# Editing a minibinder against an actinomycete luciferase-like protein

The starting design is a 65-residue minibinder with one helix and four strands, set against a luciferase-like domain-containing protein from Actinomycetes.

Target sequence, possibly one domain of the protein: MNDCSSYPAREGSRKRHAMLREALEIIRLLWQGGYRSYDGTHLQLEDARVFDLPDELPVIAVAAGGPDAAALAAELGDGLFATQPEAELVETYHSAGGGGPLYAEAPVAWAPDEQTAARAVHETTRWALTGWKVMSELPNPVNFDAATTTVTEDDVKQKFACGPDPERHVEVVRQFVDAGFDHVVLQNAGPDPDGFIDFFRSGLAGRLHELSPQPAAV

Starting binder: SDDDIDDLLSFISKNDDAVLVVEVDENDLINIDVLIKGDGGIVIRIKFRFDPDGKLLSPSMSVLV

The two are predicted to dock like this:
Amino acid sequence: MNDCSSYPAREGSRKRHAMLREALEIIRLLWQGGYRSYDGTHLQLEDARVFDLPDELPVIAVAAGGPDAAALAAELGDGLFATQPEAELVETYHSAGGGGPLYAEAPVAWAPDEQTAARAVHETTRWALTGWKVMSELPNPVNFDAATTTVTEDDVKQKFACGPDPERHVEVVRQFVDAGFDHVVLQNAGPDPDGFIDFFRSGLAGRLHELSPQPAAV
Amino acid sequence: SDDDIDDLLSFISKNDDAVLVVEVDENDLINIDVLIKGDGGIVIRIKFRFDPDGKLLSPSMSVLV
Repeated sequence: MNDCSSYPAREGSRKRHAMLREALEIIRLLWQGGYRSYDGTHLQLEDARVFDLPDELPVIAVAAGGPDAAALAAELGDGLFATQPEAELVETYHSAGGGGPLYAEAPVAWAPDEQTAARAVHETTRWALTGWKVMSELPNPVNFDAATTTVTEDDVKQKFACGPDPERHVEVVRQFVDAGFDHVVLQNAGPDPDGFIDFFRSGLAGRLHELSPQPAAV
Repeated sequence: SDDDIDDLLSFISKNDDAVLVVEVDENDLINIDVLIKGDGGIVIRIKFRFDPDGKLLSPSMSVLV
């Protein structure tokens, strides 16, 4: 259970939400063309201009790790972006009135053997895994460092698509598809980016295409 | 213009199907990830971070699929 909303709301969170609103207002103001100024509570812009305007405005997806951010995505953005395969984020987005595209980034780790991949993830992303596994169970902040030292490579193997087997990568992506995400990109945390690209092209892409008839959804 | 955000948005106009992923992180930086489709299912991600004064911090690029 990954749920940052189990913590009380913080003053910093309200400030960051206000800053997000102002940032999106600035971007959309600049897309109107001409010289623009913005004098917000947190962000200011003076006499800025986008000279090369797009023919169609890009989609703005708001990144969300919890229900407050998912509701903001519905209010402020064109879509939702997430790194957790949580149907509750999608449900919150829809309940708050969101109807745009749902983007996900799935963390995977390719290597020629599973243990090498798991070690790479464990060394670089164990804090994110700790948040998944123990955040709702920690009784106080003092124990957080101790909790992160107990995250093992086996814990990583259970949560991440680690290693050479394309089916393990497909299963992680399937969790996002089952949660309702329309678009899934893969971020490789493994040690060999070129090897991952070859793996994707030679064995993974065809399998991912089979997960659903998603090509009609843009 | 002295603002780095307007240079970013001008760059994006060259890519009709770009997607912007926007957040404000714990350091009060404005993160804008630009996702651009490339050949063969490749997605190029360019991460931009701005301080509240609109100054671009060191951008980074990664390749996704």

The binder's first strand pairs with a target strand, with backbone hydrogen bonds from binder Leu20 and Val22 to target Val59, Ala61 and Ala63. Its helix rests Leu9 against target Ile27, Leu30, Trp31 and Val50, while its last residue, Val65, pairs with target Leu186.

All structures and binding effects described here come from a structure prediction model, with no laboratory measurement behind them. Each round edits the best design so far, called the parent, and is compared with it.

## Round 1: R45S

What does R45S do in the binder's third strand?

It is predicted to be harmless, and the parent stays. Arg45 forms a salt bridge with target Glu105, whereas serine makes no lasting contact. The bridge appears dispensable here, although a new hydrogen bond from binder Asp6 to the backbone of target Arg49 may compensate.

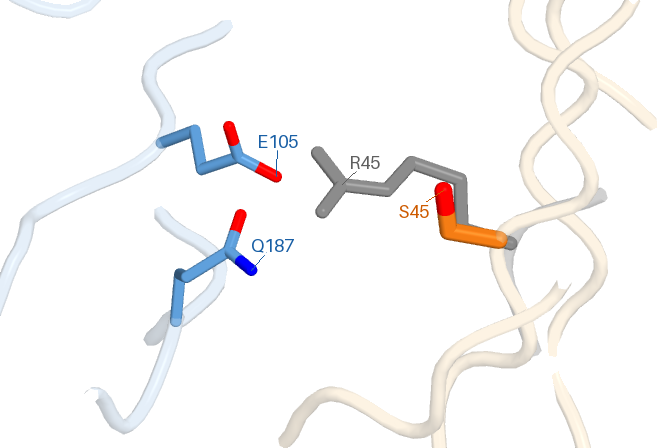
R45S beside target Glu105 and Gln187, with the old side chain gray, the new one orange and target residues blue. Throughout, dashed lines are the polar contacts of just the one model drawn; the text counts only contacts that most of the models share.

## Round 2: L35Y

How does L35Y, in the second strand, fare?

It comes out ahead in the prediction and becomes the parent. Leucine only grazes target Phe81, while tyrosine lies against Phe81 and Val185 and hydrogen-bonds to Glu105. A ring tipped with a hydroxyl plausibly suits this hydrophobic patch with an acid beside it.

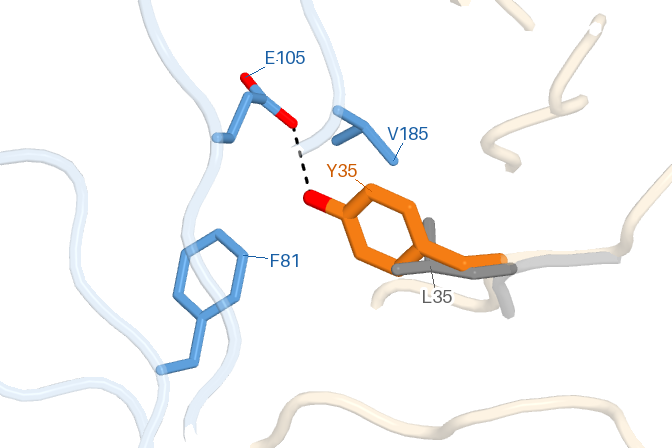
L35Y with target Phe81, Glu105 and Val185.

## Round 3: I5W

What follows from I5W in the helix?

The design holds level in silico, so isoleucine stays. Ile5 touches target Leu30; tryptophan instead reaches Ala23, Ile26, Ile27 and Leu45. Elsewhere, binder Ser10 loses a hydrogen bond to the backbone of target Phe51. Touching more hydrophobic residues does not guarantee a better design.

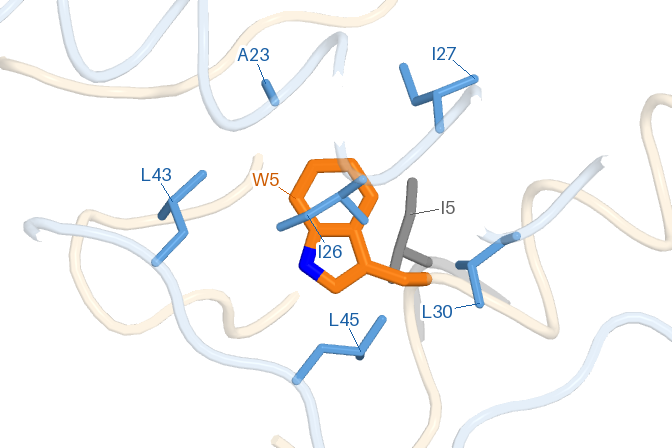
I5W among target Ala23, Ile26, Ile27, Leu30 and Leu45.

## Round 4: D6V+V63K

Where does D6V+V63K, spanning the helix and fourth strand, land?

It is a predicted gain, and both edits carry forward. Asp6 contacts target Ala48 in the parent, whereas valine settles against Arg49 and Val50. Binder position 63 gives up a faint contact with target Ile197. A nonpolar neighbor for target Val50 is a plausible cause, but neither edit is tested alone.

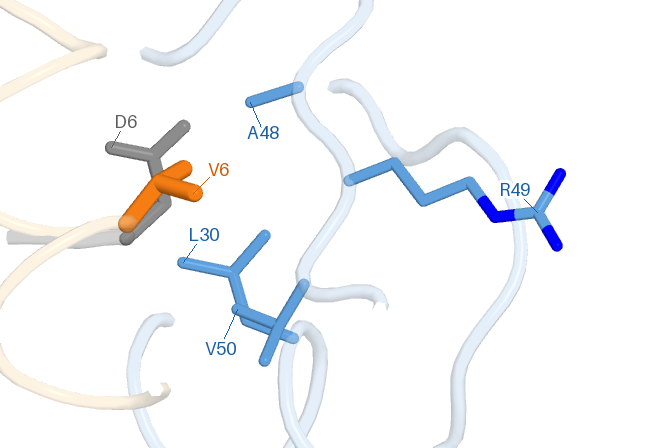
D6V near target Leu30, Ala48, Arg49 and Val50.

## Round 5: S10R

Does S10R in the helix change the prediction?

It makes no appreciable difference and is not kept. Serine skims target Val50, Phe51 and Asp52, while arginine forms a salt bridge with Asp52. The cost of taking both charges partly out of water may cancel their attraction.

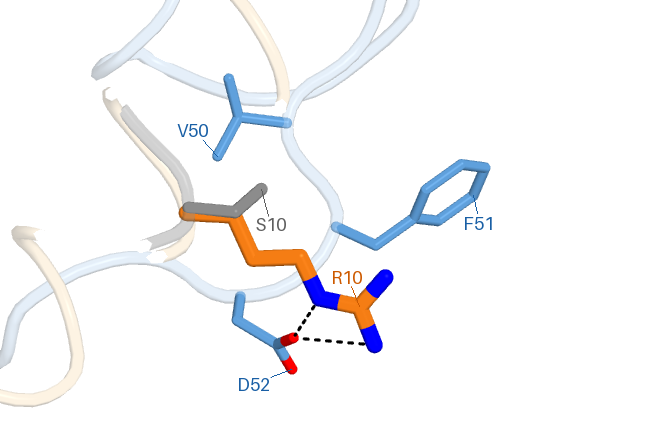
S10R beside target Val50, Phe51 and Asp52.

## Round 6: V24W+D25S

How does the design respond to V24W+D25S in the first strand?

It underperforms in silico, and the parent stands. Tryptophan meets the same target residues as valine, Arg16, Met19 and Leu20, while serine drops aspartate's slight contact with Arg16. Binder Val22 also loses target Leu20 and Ile60, suggesting that the bulky ring disturbs the strand's fit, though D25S may contribute.

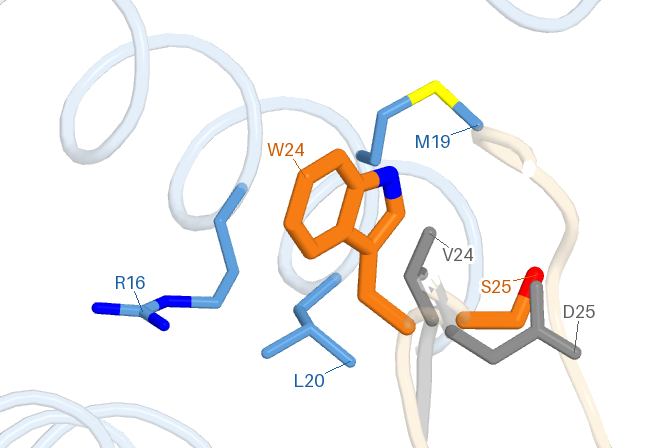
V24W+D25S against target Arg16, Met19 and Leu20.

## Round 7: V6I

What comes of V6I in the helix?

The prediction is a tie, so valine remains. Isoleucine keeps target Arg49 and Val50 and adds Ala48. Either branched hydrophobic side chain seems adequate here.

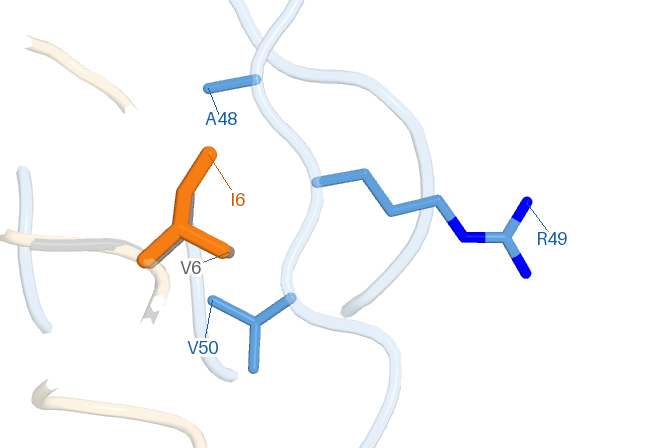
V6I with target Ala48, Arg49 and Val50.

## Round 8: K14I+V19L+I30K+Y35F

What is the combined effect of K14I+V19L+I30K+Y35F?

It is a large predicted loss, and nothing is kept. In the second strand, Lys30 abandons isoleucine's contacts with target Met19 and Leu43, and Phe35 retains target Phe81 but loses Val185 and the Glu105 hydrogen bond. Binder Leu19 keeps valine's partners, and helix position 14 sheds only a marginal contact. A charge at a hydrophobic site and the missing hydroxyl are the likeliest causes, though they cannot be separated.

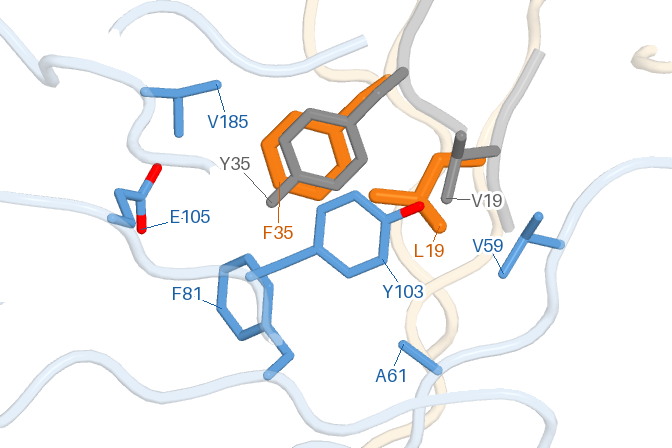
V19L+Y35F near target Val59, Phe81, Tyr103, Glu105 and Val185.

## Round 9: S10R+S13A+A18P+G54L

How does S10R+S13A+A18P+G54L compare with the parent?

It outperforms the parent in silico and replaces it. In the loops, Leu54 reaches target Leu43 where glycine had no stable partner, and Pro18 firms up a light contact with target Pro58. In the helix, Arg10 bridges to target Asp52, while Ala13 stays against target Asp52, Leu53 and Pro54 without serine's hydrogen bonds to Trp31 and the Asp52 backbone. Since S10R alone was neutral, the added nonpolar packing may matter more, but no single edit can be credited.

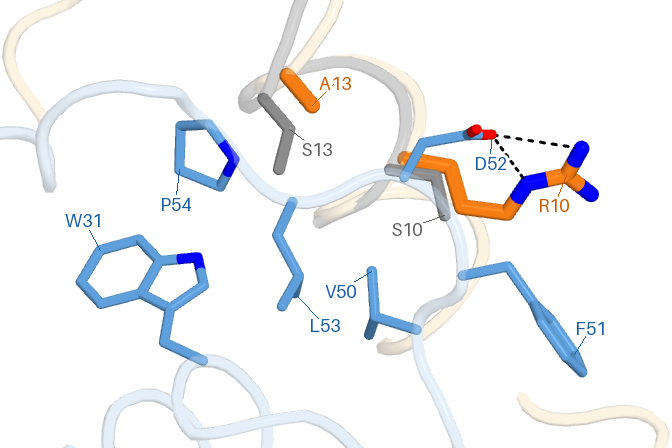
S13A+S10R near target Trp31, Asp52, Leu53 and Pro54.

## Round 10: V6D+Y35M+D39H+R45Q

What happens with V6D+Y35M+D39H+R45Q?

The design comes out far behind in the prediction and is dropped. Asp6 loosens the helix's contact with target Arg49 and Val50. In the strands, Met35 keeps target Phe81 but loses the Glu105 hydrogen bond, Gln45 loses the salt bridge to that same acid, and His39 loses a backbone hydrogen bond to target Arg201. Removing both partners of target Glu105 may cost more than removing one, although any of these edits could contribute.

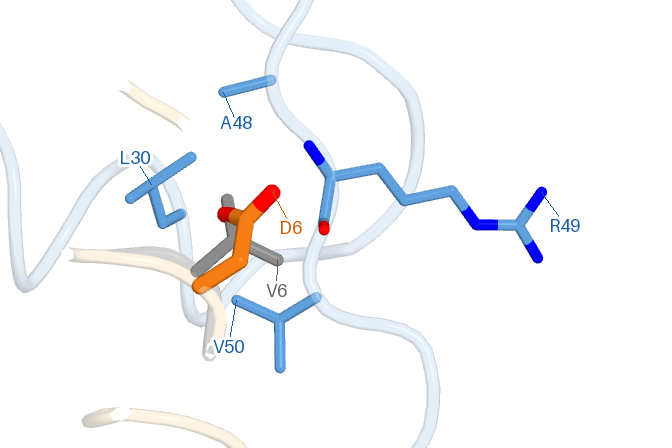
V6D near target Leu30, Ala48, Arg49 and Val50.

## Round 11: V6D+V65M

How does V6D+V65M, near opposite ends of the chain, turn out?

The pair is predicted to be harmful and is set aside. Asp6 trades target Arg49 and Val50 for Ala48. Met65 preserves the backbone bond to target Leu186 and still meets Phe196 and Phe200, but its packing shifts from Leu186 to Ile197. The result fits a nonpolar preference at binder position 6 without isolating it.

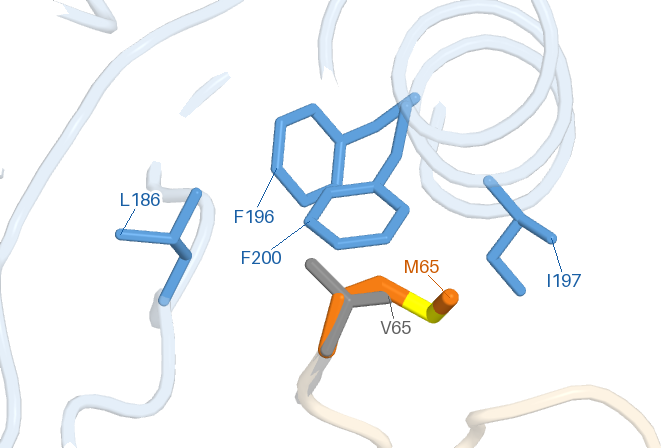
V65M among target Leu186, Phe196, Ile197 and Phe200.

## Round 12: A13Y

What does A13Y do in the helix?

It brings a predicted loss, so alanine stays. Both side chains lie against target Asp52, Leu53 and Pro54, and binder Asp3 loses target Leu45. The contacts do not clearly explain the result; the ring may be too large to sit comfortably against this loop.

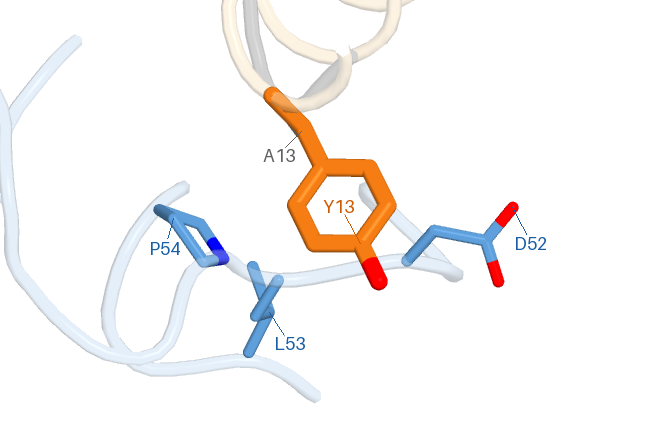
A13Y against target Asp52, Leu53 and Pro54.

## Round 13: S1G+N15Q+D33S+R45K

Where does S1G+N15Q+D33S+R45K leave the design?

It runs about even in silico, and the parent is retained. Lys45 preserves arginine's salt bridge to target Glu105, as a similar charge might. The new residues at binder positions 1, 15 and 33 make no lasting contact, and the old ones made little or none.

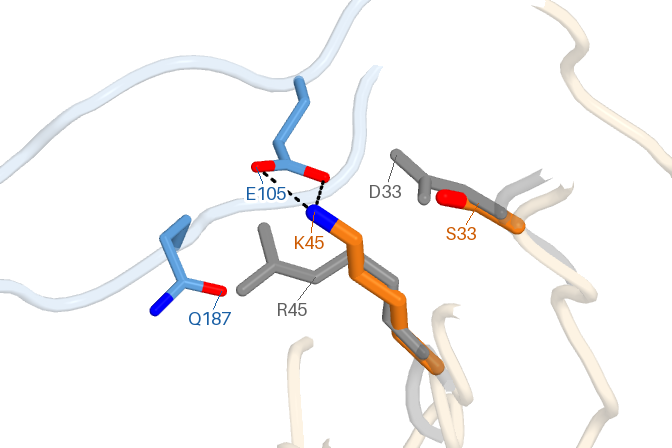
R45K+D33S beside target Glu105 and Gln187.

## Round 14: S1N

Does S1N, at the binder's amino terminus, matter?

It is predicted to be harmless but is not adopted. Serine brushes target Asp47, and asparagine brushes Asp47 and Ala48, so this end probably contributes little.

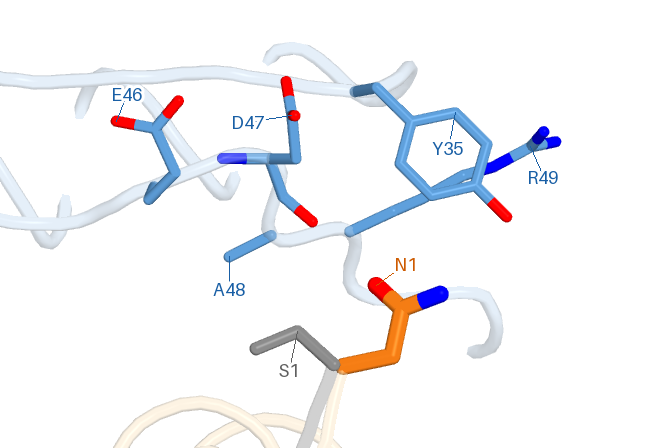
S1N near target Glu46, Asp47, Ala48 and Arg49.

## Round 15: D3Q+R10A+Y35A+L54N

What results from D3Q+R10A+Y35A+L54N?

The variant underperforms in silico and is discarded. Gln3 lets go of target Leu45, Ala10 cannot bridge to target Asp52, and Ala35 loses target Phe81 and Glu105. Asn54 exchanges packing against target Leu43 for a hydrogen bond to the Gln44 backbone. That bond and new contacts from binder Asp2 apparently fail to cover the combined losses.

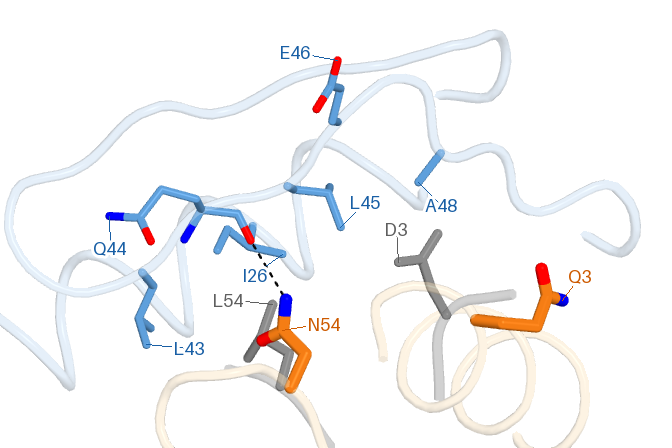
L54N+D3Q near target Leu43, Gln44, Leu45 and Glu46.

## Round 16: D17N

How does D17N fare in the loop after the helix?

The prediction is essentially unchanged, and aspartate stays. Asp17 sits near the like-charged target Glu56, which neutral asparagine only grazes. Any repulsion was probably weak, perhaps screened by water.

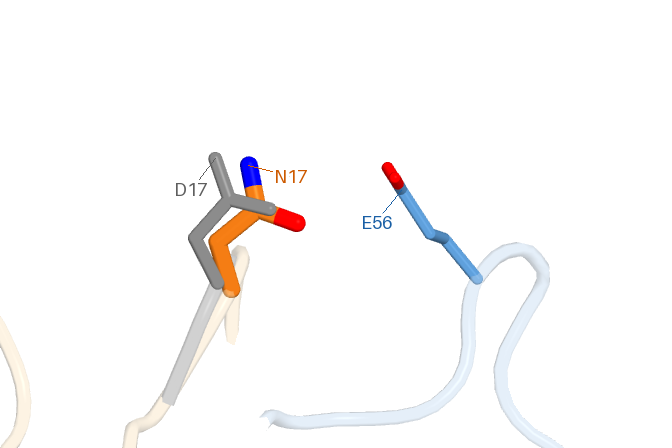
D17N beside target Glu56.

## Round 17: I30F+G40E

What is the effect of I30F+G40E, in the second strand and the following loop?

It comes out behind in the prediction, leaving the parent in place. Phe30 meets target Ala23 instead of Met19 and Leu43. Glu40 rests against target Arg201 but loses glycine's backbone hydrogen bond, and no salt bridge appears. Either the ring's shape or the loss of glycine's flexibility could be responsible.

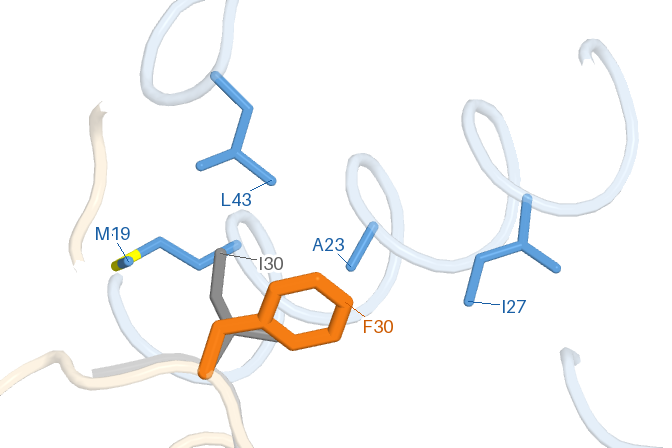
I30F among target Met19, Ala23, Ile27 and Leu43.

## Round 18: L9Y+E23Q

How does L9Y+E23Q, in the helix and first strand, perform?

It is a large predicted loss and is not kept. Tyr9 retains leucine's target partners, Ile27, Leu30, Trp31 and Val50, and adds a hydrogen bond to the Ile27 backbone. Gln23 touches target Ala63, as glutamate did. However, binder Val6 loses target Arg49 and Val50, and binder Asp3 loses target Leu45. The larger ring may displace the helix, though E23Q cannot be excluded.

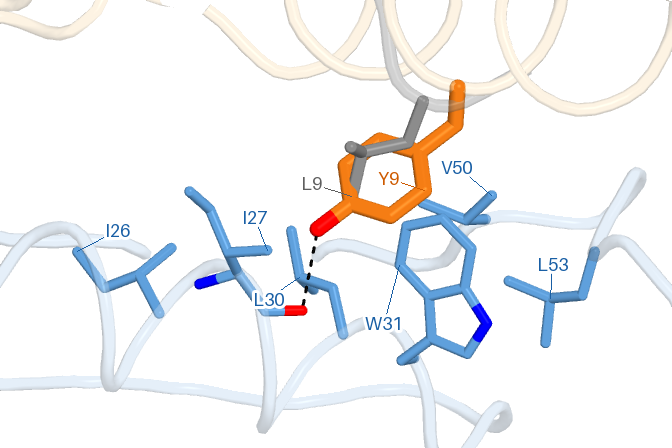
L9Y among target Ile27, Leu30, Trp31 and Val50.

## The best design

The round 9 design is the best overall and comes out far ahead of the start in the prediction, with a confidently modelled interface. It carries D6V+S10R+S13A+A18P+L35Y+G54L+V63K.

Final binder: SDDDIVDLLRFIAKNDDPVLVVEVDENDLINIDVYIKGDGGIVIRIKFRFDPDLKLLSPSMSKLV

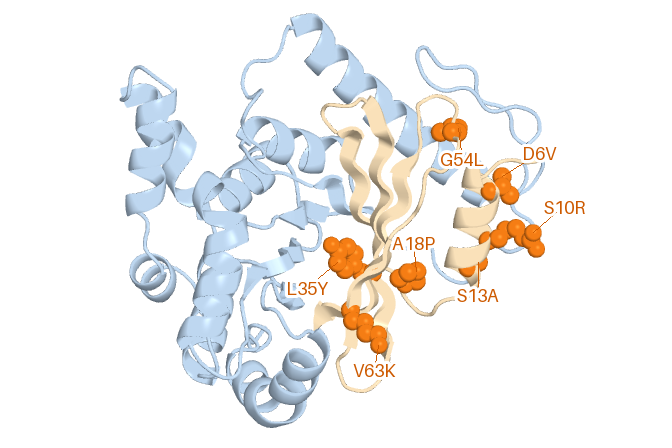
The final complex, with the target pale blue, the binder pale orange and side chains that differ from the start as orange spheres.

## What this target wants from a binder

The predictions favor strand pairing flanked by well-fitted hydrophobic side chains. Binder Leu20, Val22 and Val65 supply the backbone pairing, Leu9 seats the helix, and Val24 and Ile30 cover the area around target Met19. The clearest single preference is for tyrosine at binder position 35, reaching both target Phe81 and Glu105. Every variant replacing it falls behind, though always alongside other edits.

With less certainty, the predictions favor valine or isoleucine at binder position 6, a small residue at 13, proline at 18 and leucine at 54. The salt bridges from binder positions 10 and 45 each seem optional when tested alone.

They disfavor tyrosine at binder position 13. Combined edits also suggest avoiding large aromatics at 9, 24 and 30, aspartate at 6 and lysine at 30. Where a hydrophobic side chain already fits, extra bulk brings no predicted gain.